# A helical minibinder against a Chloroflexota nitroreductase

A phenylalanine on one of the target's strands sat in the middle of the binding site, with nonpolar helices to one side and polar loops to the other. The target was a nitroreductase from an unclassified Chloroflexota, possibly one domain of it, and the binder had 77 residues. Every structure and binding outcome here was predicted by computation, and none was measured.

Target sequence: MVEKIKDTQPPRGLARLGWRAPIWFYRLGLGSLLGGRFVLLNHIGRKSGQPRQAVLEVIQHNQETGAYVVASGFGEKSDWYQNVIAHPEITLQVKKKRLTAYAERLELSQATEVMLDYNRHHPAALRTLAGILGYRTDGSETDVRFLAGVIPIVALKPRIL

Starting binder: SLLFYVFFLLFILSKMVEGRELSKEAEEQLERIAKMAEKVQKMEESKSSSKEEIEVPFRELLFLVQFFQELLNREDD

In silico complex, binder last:
């Protein structure tokens, strides 16, 4: 009997996606690519205990606290969200840094202020996000306050503060 | 440039899936991501689309990436 082992897939990154990046892209360091718009979150599976990763868009970077604020667009059932609530001591890769940090869900008032600020700077992005999630919005303060109540907003607070 | 972020997202996803066997559902979502990334690239390179016009499919790409990560990192019951 031939034992069928699970084939180790060849590196299938951009080729698997049927897409080719220019050679200069591969010469850039990861830190240059993050640029502060995205963080790479390392989190712990709450059931499995396994290390896991997620790339998340930064919707606000608080300069006073150093916190990177992100949204759980799929709500409270999102696995990365529940993982960081269960195991809030996590690491981030952002810009050129690898940081230890603590994850904390913002209270409604703070989450609302973050979403209002996001809407002021990126109104098209907010409207698009709402549409993708099944909501229609004119971008009013009322709608933003509603969205802040259904989308968990999480601060990722670097320890070195 | 949005192309910078498209390449970044695809690179990170390629590293996250390296050496892993993906479910049929995950493979389907990866195909959707590839198609959306190509759409954003073509719009950006053609320069016929405004920044506002490209932002819509770019945000859709971000949504697909987030959804794919939910599948990849699912904590099964």
């Amino acid at each position: 009997m031939v034992e069928k082992i699970k084939d180790t897939q060849p590196p299938r990154g951009l080729a698997r996606l049927g897409w080719r990046a220019p050679i200069w892209f591969y010469r850039l360091g990861l830190g240059s690519l993050l640029g502060g718009r995205f963080v790479l979150l390392n989190h712990i599976g709450r059931k499995s205990g396994q290390p896991r990763q997620a790339v998340l868009e930064v919707i606000q970077h608080n300069q006073e606290t150093g916190a990177y604020v992100v949204a759980s667009g799929f709500g409270e059932k999102s696995d990365w969200y529940q993982n960081v609530i269960a195991h809030p001591e996590i690491t981030l890769q952002v810009k050129k840094k690898r940081l230890t940090a603590y994850a904390e869900r913002l209270e409604l008032s703070q989450a609302t202020e973050v979403m209002l600020d996001y809407n002021r700077h990126h109104p098209a992005a907010l409207r698009t996000l709402a549409g993708i999630l099944g909501y229609r919005t004119d971008g009013s303060e009322t709608d933003v306050r509603f969205l802040a109540g259904v989308i968990p907003i999480v601060a990722l607070k670097p320890r070195i503060l | 440039s949005l192309l910078f972020y498209v390449f970044f997202l695809l690179f990170i996803l390629s590293k996250m899936v390296e050496g892993r066997e993906l479910s049929k559902e995950a493979e389907e979502q990866l195909e959707r991501i590839a198609k959306m990334a190509e759409k954003v690239q073509k719009m950006e390179e053609s320069k016929s689309s405004s920044k506002e016009e490209i932002e819509v499919p770019f945000r859709e790409l971000l949504f697909l990436v987030q959804f794919f990560q939910e599948l990849l990192n699912r904590e099964d019951d």

That phenylalanine, F38, met the binder's first and third helices. The binder's second helix lay against target L17, and its tail reached the target's G45–S48 stretch.

## 1. E55->D and R74->E

The binder bearing E55->D and R74->E was predicted to stick far worse than the starting design. Binder E55 had formed a salt bridge with target R37, while tail residue R74 grazed target R52 and D79. Shortening the acid or reversing the tail's charge could have been responsible, but the mutant could not be placed reliably.

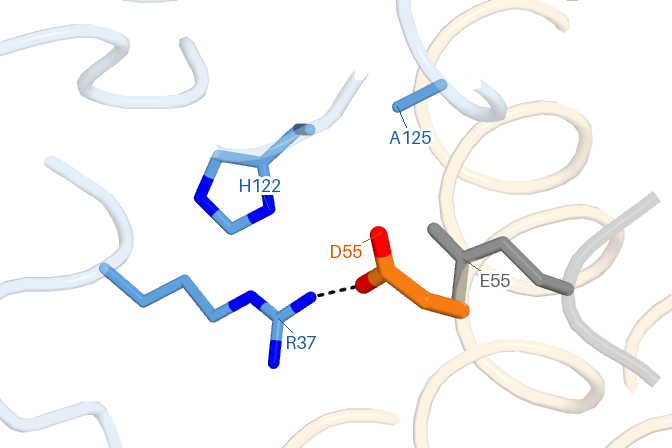
Binder E55->D near target R37, H122 and A125, with the old side chain gray, the new one orange and target residues blue. The close-ups each come from a single predicted structure, whose polar contacts are dashed; some don't hold up in repeat predictions, and the text doesn't count them.

## 2. F63->Y and E75->W

For F63->Y with E75->W, the prediction was sharply reduced binding. Binder F63, on helix 3, had rested against target F74 and I132. In the tail, E75 had hydrogen-bonded to target K47 and S48 and paired with R52, a network tryptophan could hardly reproduce. No dependable model emerged to test that explanation.

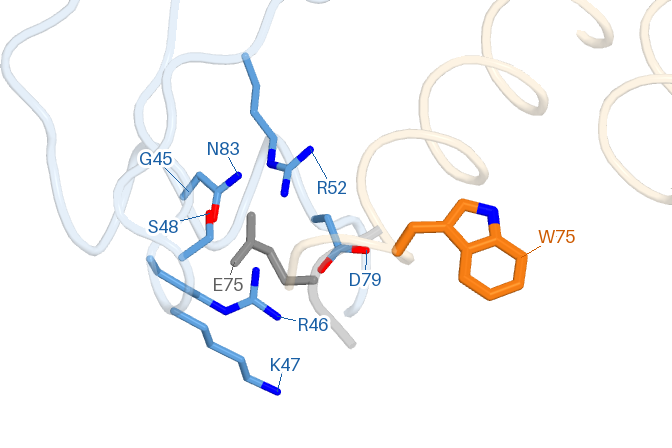
Binder E75->W, laid onto the earlier design's pose, with target G45–S48, R52 and D79.

## 3. F63->I and R74->N

With F63->I and R74->N, binding was expected to fall steeply relative to the running best. The mutant's position was uncertain. Since binder R74 had made so little contact, I suspected the loss of the ring against target F74 and I132.

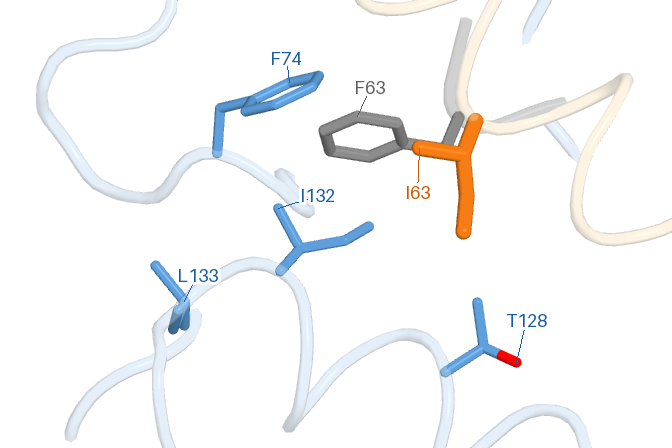
Binder F63->I with target F74, T128, I132 and L133.

## 4. Q41->I and R59->D

With Q41->I and R59->D in place, predicted binding was far weaker. Binder Q41, on helix 2, had no consistent partner, but R59, on helix 3, had formed a salt bridge with target E57. Aspartate would bring a like charge toward that glutamate, a plausible cause that the unreliable model could not confirm.

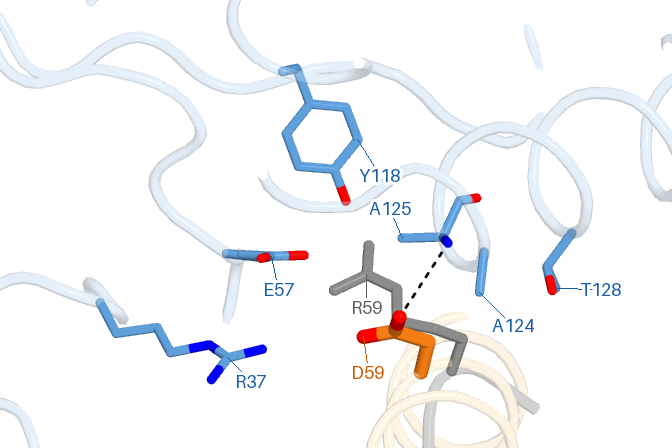
Binder R59->D with target R37, E57, A125 and T128.

## 5. L30->V and A34->W

Once the binder acquired L30->V and A34->W, the complex was predicted to be much less stable. Both helix 2 residues had touched target L17. Shrinking one and greatly enlarging the other may have spoiled that fit, though no trustworthy arrangement was found.

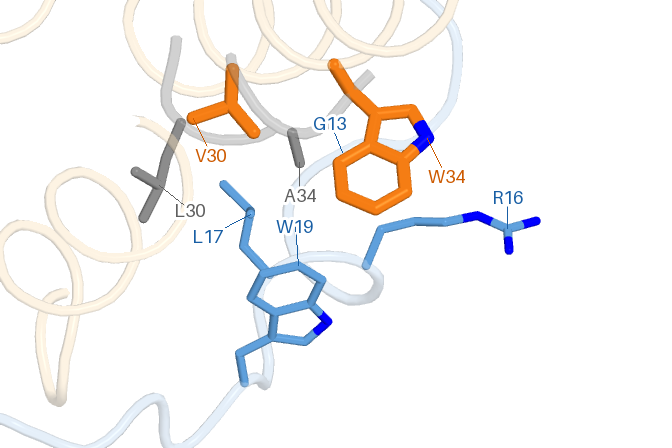
Binder L30->V and A34->W with target G13, R16, L17 and W19.

## 6. F7->W and D77->E

The binder bearing F7->W and D77->E was predicted to hold less well than the running best. On helix 1, W7 kept target P22, W24 and F25 and added A21, while E77 in the tail reached target S48 and R52. However, binder M16 and N73 both lost target Q53, and binder F8 lost target V55. The local gains may have cost fit elsewhere.

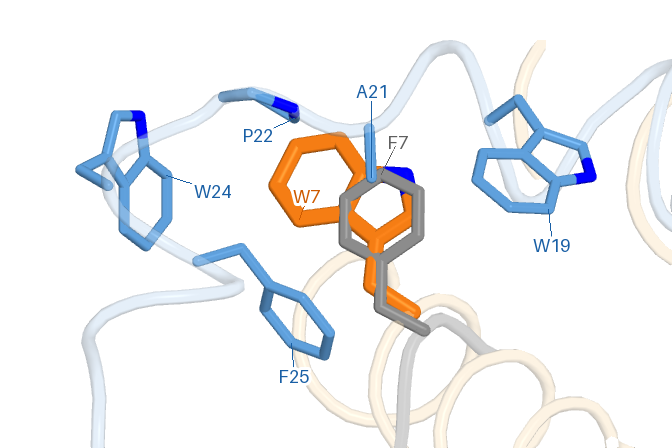
Binder F7->W with target A21, P22, W24 and F25.

## 7. E55->M and D77->E

The prediction for E55->M with D77->E was a large drop in binding. Methionine could not keep binder E55's salt bridge to target R37, and D77 had only brushed target K47. Without a credible placement, and with E77 also present in the previous mutant, neither mutation could be singled out.

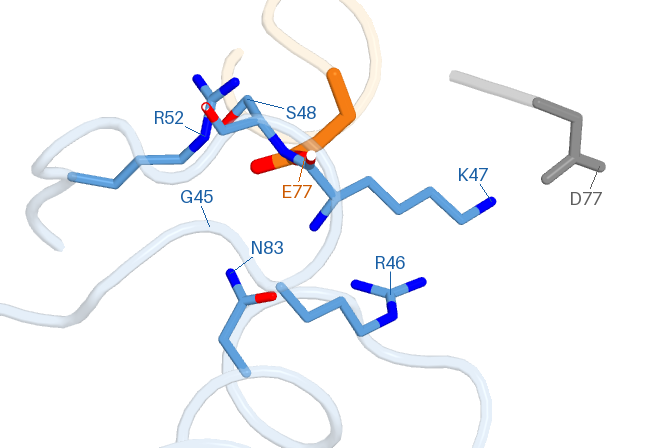
Binder D77->E, laid onto the earlier design's pose, with target K47, S48 and R52.

## 8. F63->L and Q69->W

For F63->L with Q69->W, binding was expected to decrease greatly. Binder Q69, on helix 3, had hydrogen-bonded to the backbone of target V55, where a bulky indole would probably fit poorly. The mutant also lacked the ring facing target F74 and I132, and again gave no convincing complex.

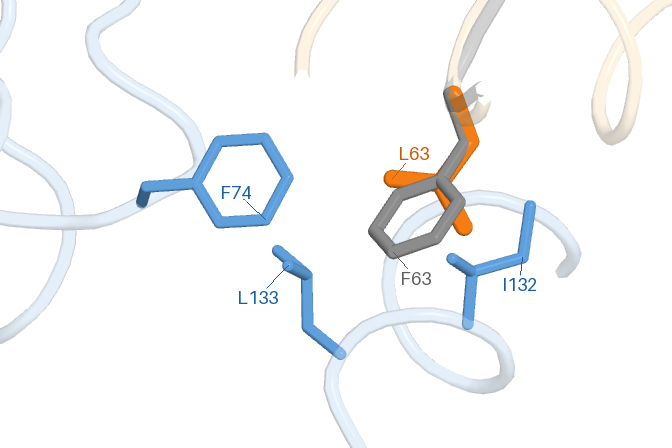
Binder F63->L, laid onto the earlier design's pose, with target F74, I132 and L133.

## 9. L9->F and R59->Y

With L9->F and R59->Y in place, predicted binding was stronger. Binder F9, on helix 1, kept target F38 but lost V55. The old R59 had paired with target E57 while sitting near the like-charged R37. Tyrosine hydrogen-bonded to both and lay against target A125 and T128, so relief of repulsion plausibly helped, even as binder E55 lost its salt bridge. This mutant became the running best.

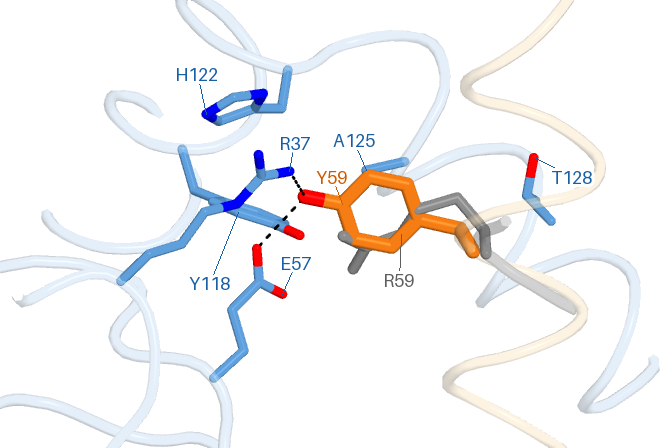
Binder R59->Y with target R37, E57, A125 and T128.

## 10. L61->F and N73->H

On acquiring L61->F and N73->H, the binder was predicted to form a less stable complex. Position 61, on helix 3, made no lasting target contact either way. Binder H73 stayed against target R52 but lost the hydrogen bond to the Q53 backbone, and binder F8 and I12 left target V55. Which mutation shifted helix 1 was unclear.

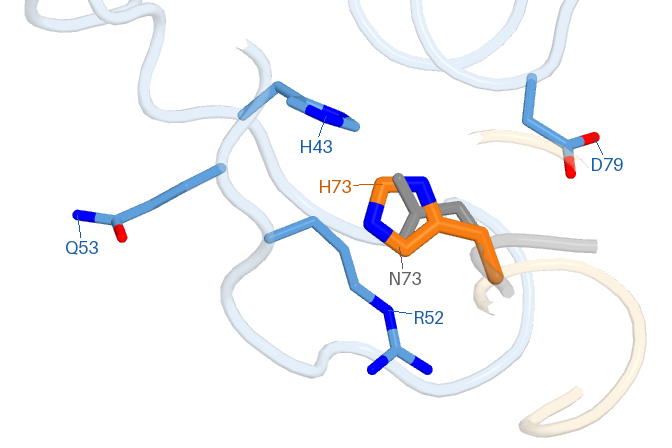
Binder N73->H with target H43, R52, Q53 and D79.

## 11. F11->E and E31->I

The binder bearing F11->E and E31->I was predicted to stick about as well as the running best. On helix 1, E11 kept target F25 but lost target L30, while on helix 2, I31 gave up faint contacts with target R12 and G13. Position 11 apparently did not need a ring. Neither mutation was kept.

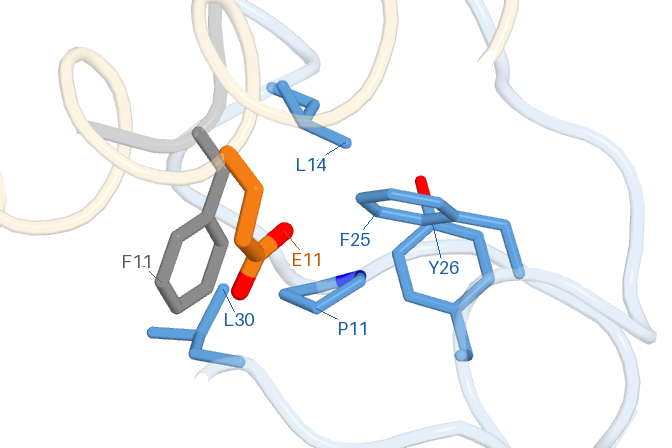
Binder F11->E with target F25, Y26 and L30.

## 12. F11->K and L62->Y

For F11->K with L62->Y, the prediction was greatly enhanced binding. Binder K11 retained target F25 and L30, presumably through its long aliphatic stem, and hydrogen-bonded to the backbone of target L28. On helix 3, Y62 kept target F38 and E57, adding L56 and a hydrogen bond to the E57 backbone. Each thus combined nonpolar contact with a polar anchor, though their shares could not be separated. This became the running best.

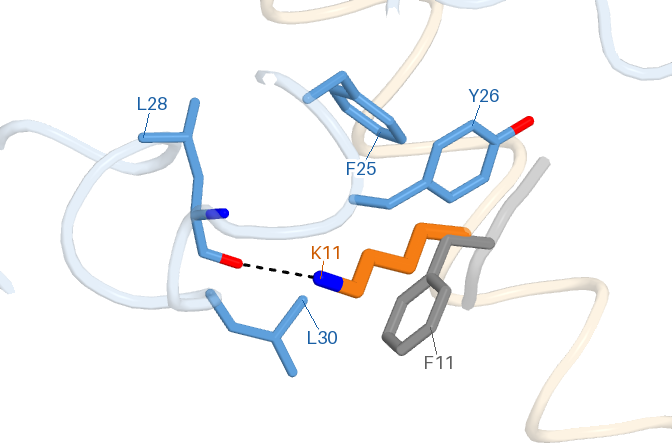
Binder F11->K with target F25, Y26, L28 and L30.

## 13. K24->P and N73->H

With K24->P and N73->H, binding was expected to stay level. Binder position 24, on helix 2, remained off the interface. H73 traded the hydrogen bond to target Q53 for a backbone one with target R52, so histidine seemed tolerable in this setting. The running best stood.

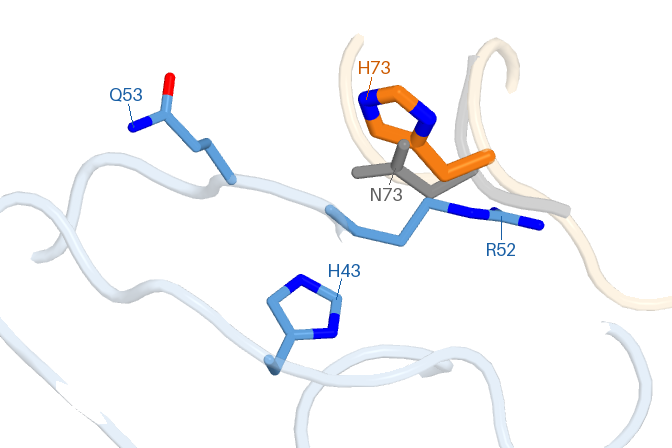
Binder N73->H with target H43, R52 and Q53.

## 14. Y5->Q and E70->D

With Y5->Q and E70->D in place, predicted binding was about the same. Binder Q5, on helix 1, lost target R37 but held F38. On helix 3, the shorter D70 preserved the hydrogen bonds to target S78 and the D79 backbone, probably explaining its tolerance. Neither was retained.

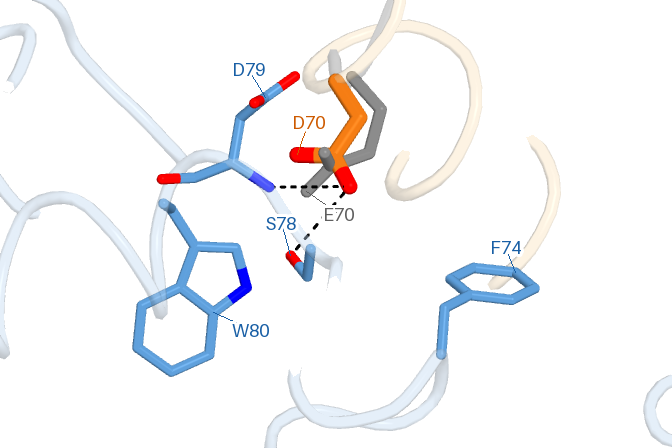
Binder E70->D with target F74, S78, D79 and W80.

## 15. Y5->Q and V56->T

After Y5->Q and V56->T, the complex was predicted to be about as stable as before. Binder Q5 again kept only target F38, and T56, like the valine, merely skimmed target A124 and T128 from helix 3. The ring at position 5 looked dispensable, but the running best was unchanged.

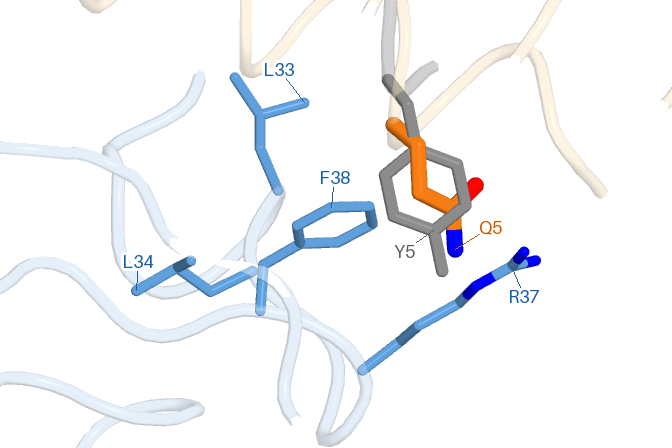
Binder Y5->Q with target L33, L34, R37 and F38.

## 16. E31->N and Q69->K

The binder bearing E31->N and Q69->K was predicted to hold far worse than the running best. Binder E31 had by now formed a salt bridge with target R16, which N31 exchanged for a hydrogen bond to the G13 backbone. Binder K69 lost target A54 and the V55 backbone. I leaned toward position 69, since isoleucine at 31 had been tolerated, although that was before the salt bridge formed.

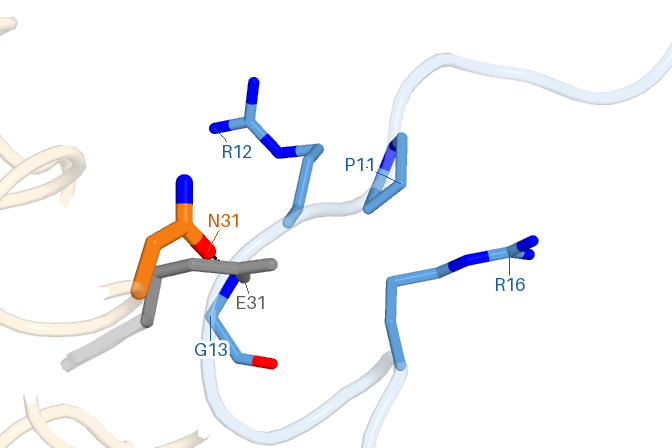
Binder E31->N with target P11, R12, G13 and R16.

## 17. Q66->E and R74->K

The prediction for Q66->E with R74->K was essentially no effect on binding. On helix 3, E66 stayed against target F74 and moved its hydrogen bond from the backbone of target V55 to that of G73, apparently an even trade. Binder K74 remained positive and peripheral. Neither was adopted.

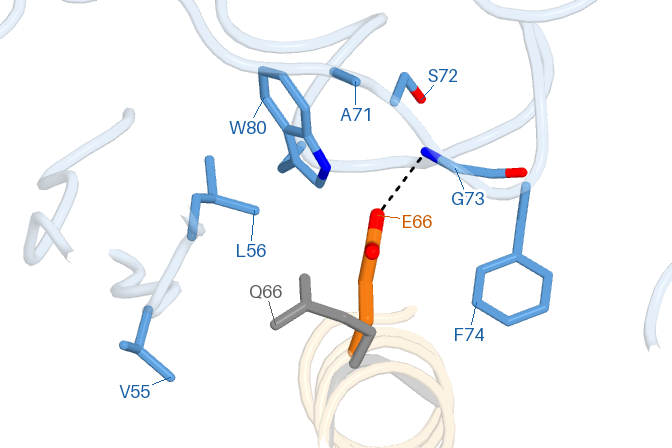
Binder Q66->E with target V55, G73 and F74.

## 18. Y59->M and F67->A

For Y59->M with F67->A, binding was expected to remain level. Binder M59 lost the hydrogen bonds to target R37, E57 and Y118 but still lay against E57, A125 and T128. A sizeable uncharged side chain may therefore have mattered more than those bonds. On helix 3, A67 still touched target F74. The running best stayed.

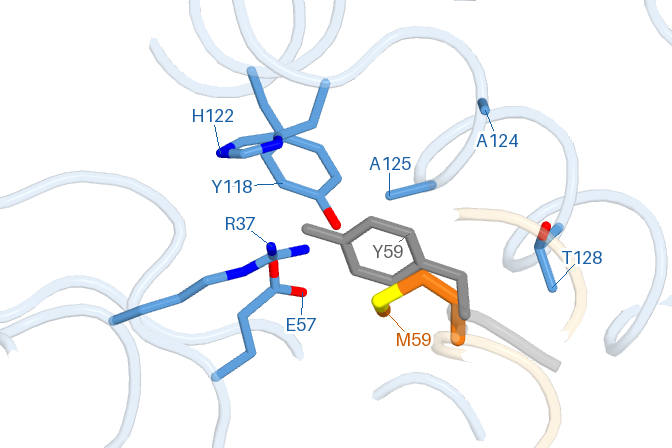
Binder Y59->M with target R37, E57, Y118, A125 and T128.

## 19. F7->L and E55->D

With F7->L and E55->D in place, predicted binding was about unchanged, and neither was kept. Binder L7 held target F25 but lost A21 and P22, and D55 lost a hydrogen bond to target H122. New bonds from binder K11 to the target F25 and Y26 backbone may have compensated. Aspartate at 55 had accompanied a large predicted loss in the first mutant, pointing to R74->E or the different background there.

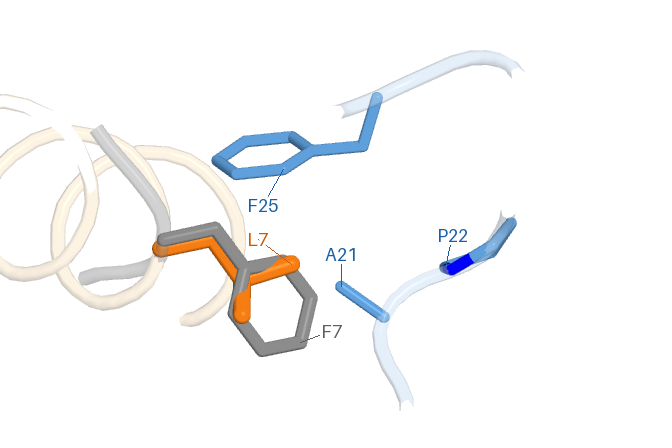
Binder F7->L with target A21, P22 and F25.

## The best design and what the target wants

The best design was mutant 12, carrying L9->F, F11->K, R59->Y and L62->Y. It was predicted to bind far better than the start, with a confidently modelled interface.

Final binder: SLLFYVFFFLKILSKMVEGRELSKEAEEQLERIAKMAEKVQKMEESKSSSKEEIEVPFYELYFLVQFFQELLNREDD

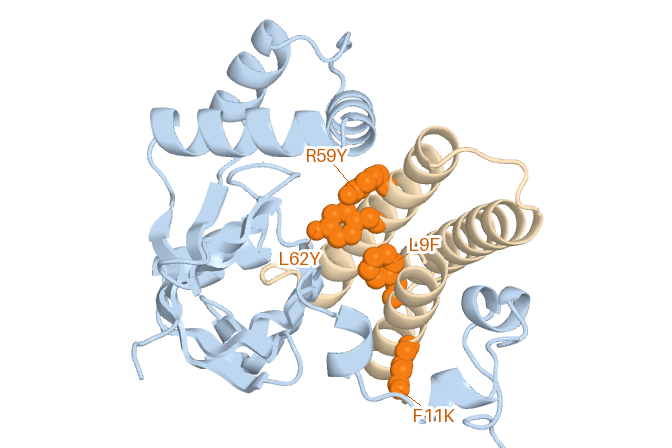
The final complex, with the target pale blue, the binder pale orange and side chains that differ from the start as orange spheres.

Because mutations came in pairs, preferences at single positions remain inferences. The predictions favored a nonpolar helix 1 face, with binder F8, F9 and I12 covering the target around L30, L34, F38 and V55. They also favored side chains offering both contact surface and a backbone hydrogen bond: binder K11 by target L28, and Y62 by target E57. Binder position 59, between target R37 and E57, suited a large uncharged residue such as tyrosine or methionine, and position 7 took phenylalanine or leucine.

The predictions also favored keeping binder F63 against target I132, Q69 on the target V55 backbone, and E75 at target S48 and R52. Every mutant altering these fared far worse, as did those with aspartate at binder 59, no positive charge at 74, or valine at 30 with tryptophan at 34. Glutamate at 77 appeared only in poorer mutants. Binder positions 5, 24, 56, 66, 67 and 70 tolerated the substitutions tried, with no predicted gain.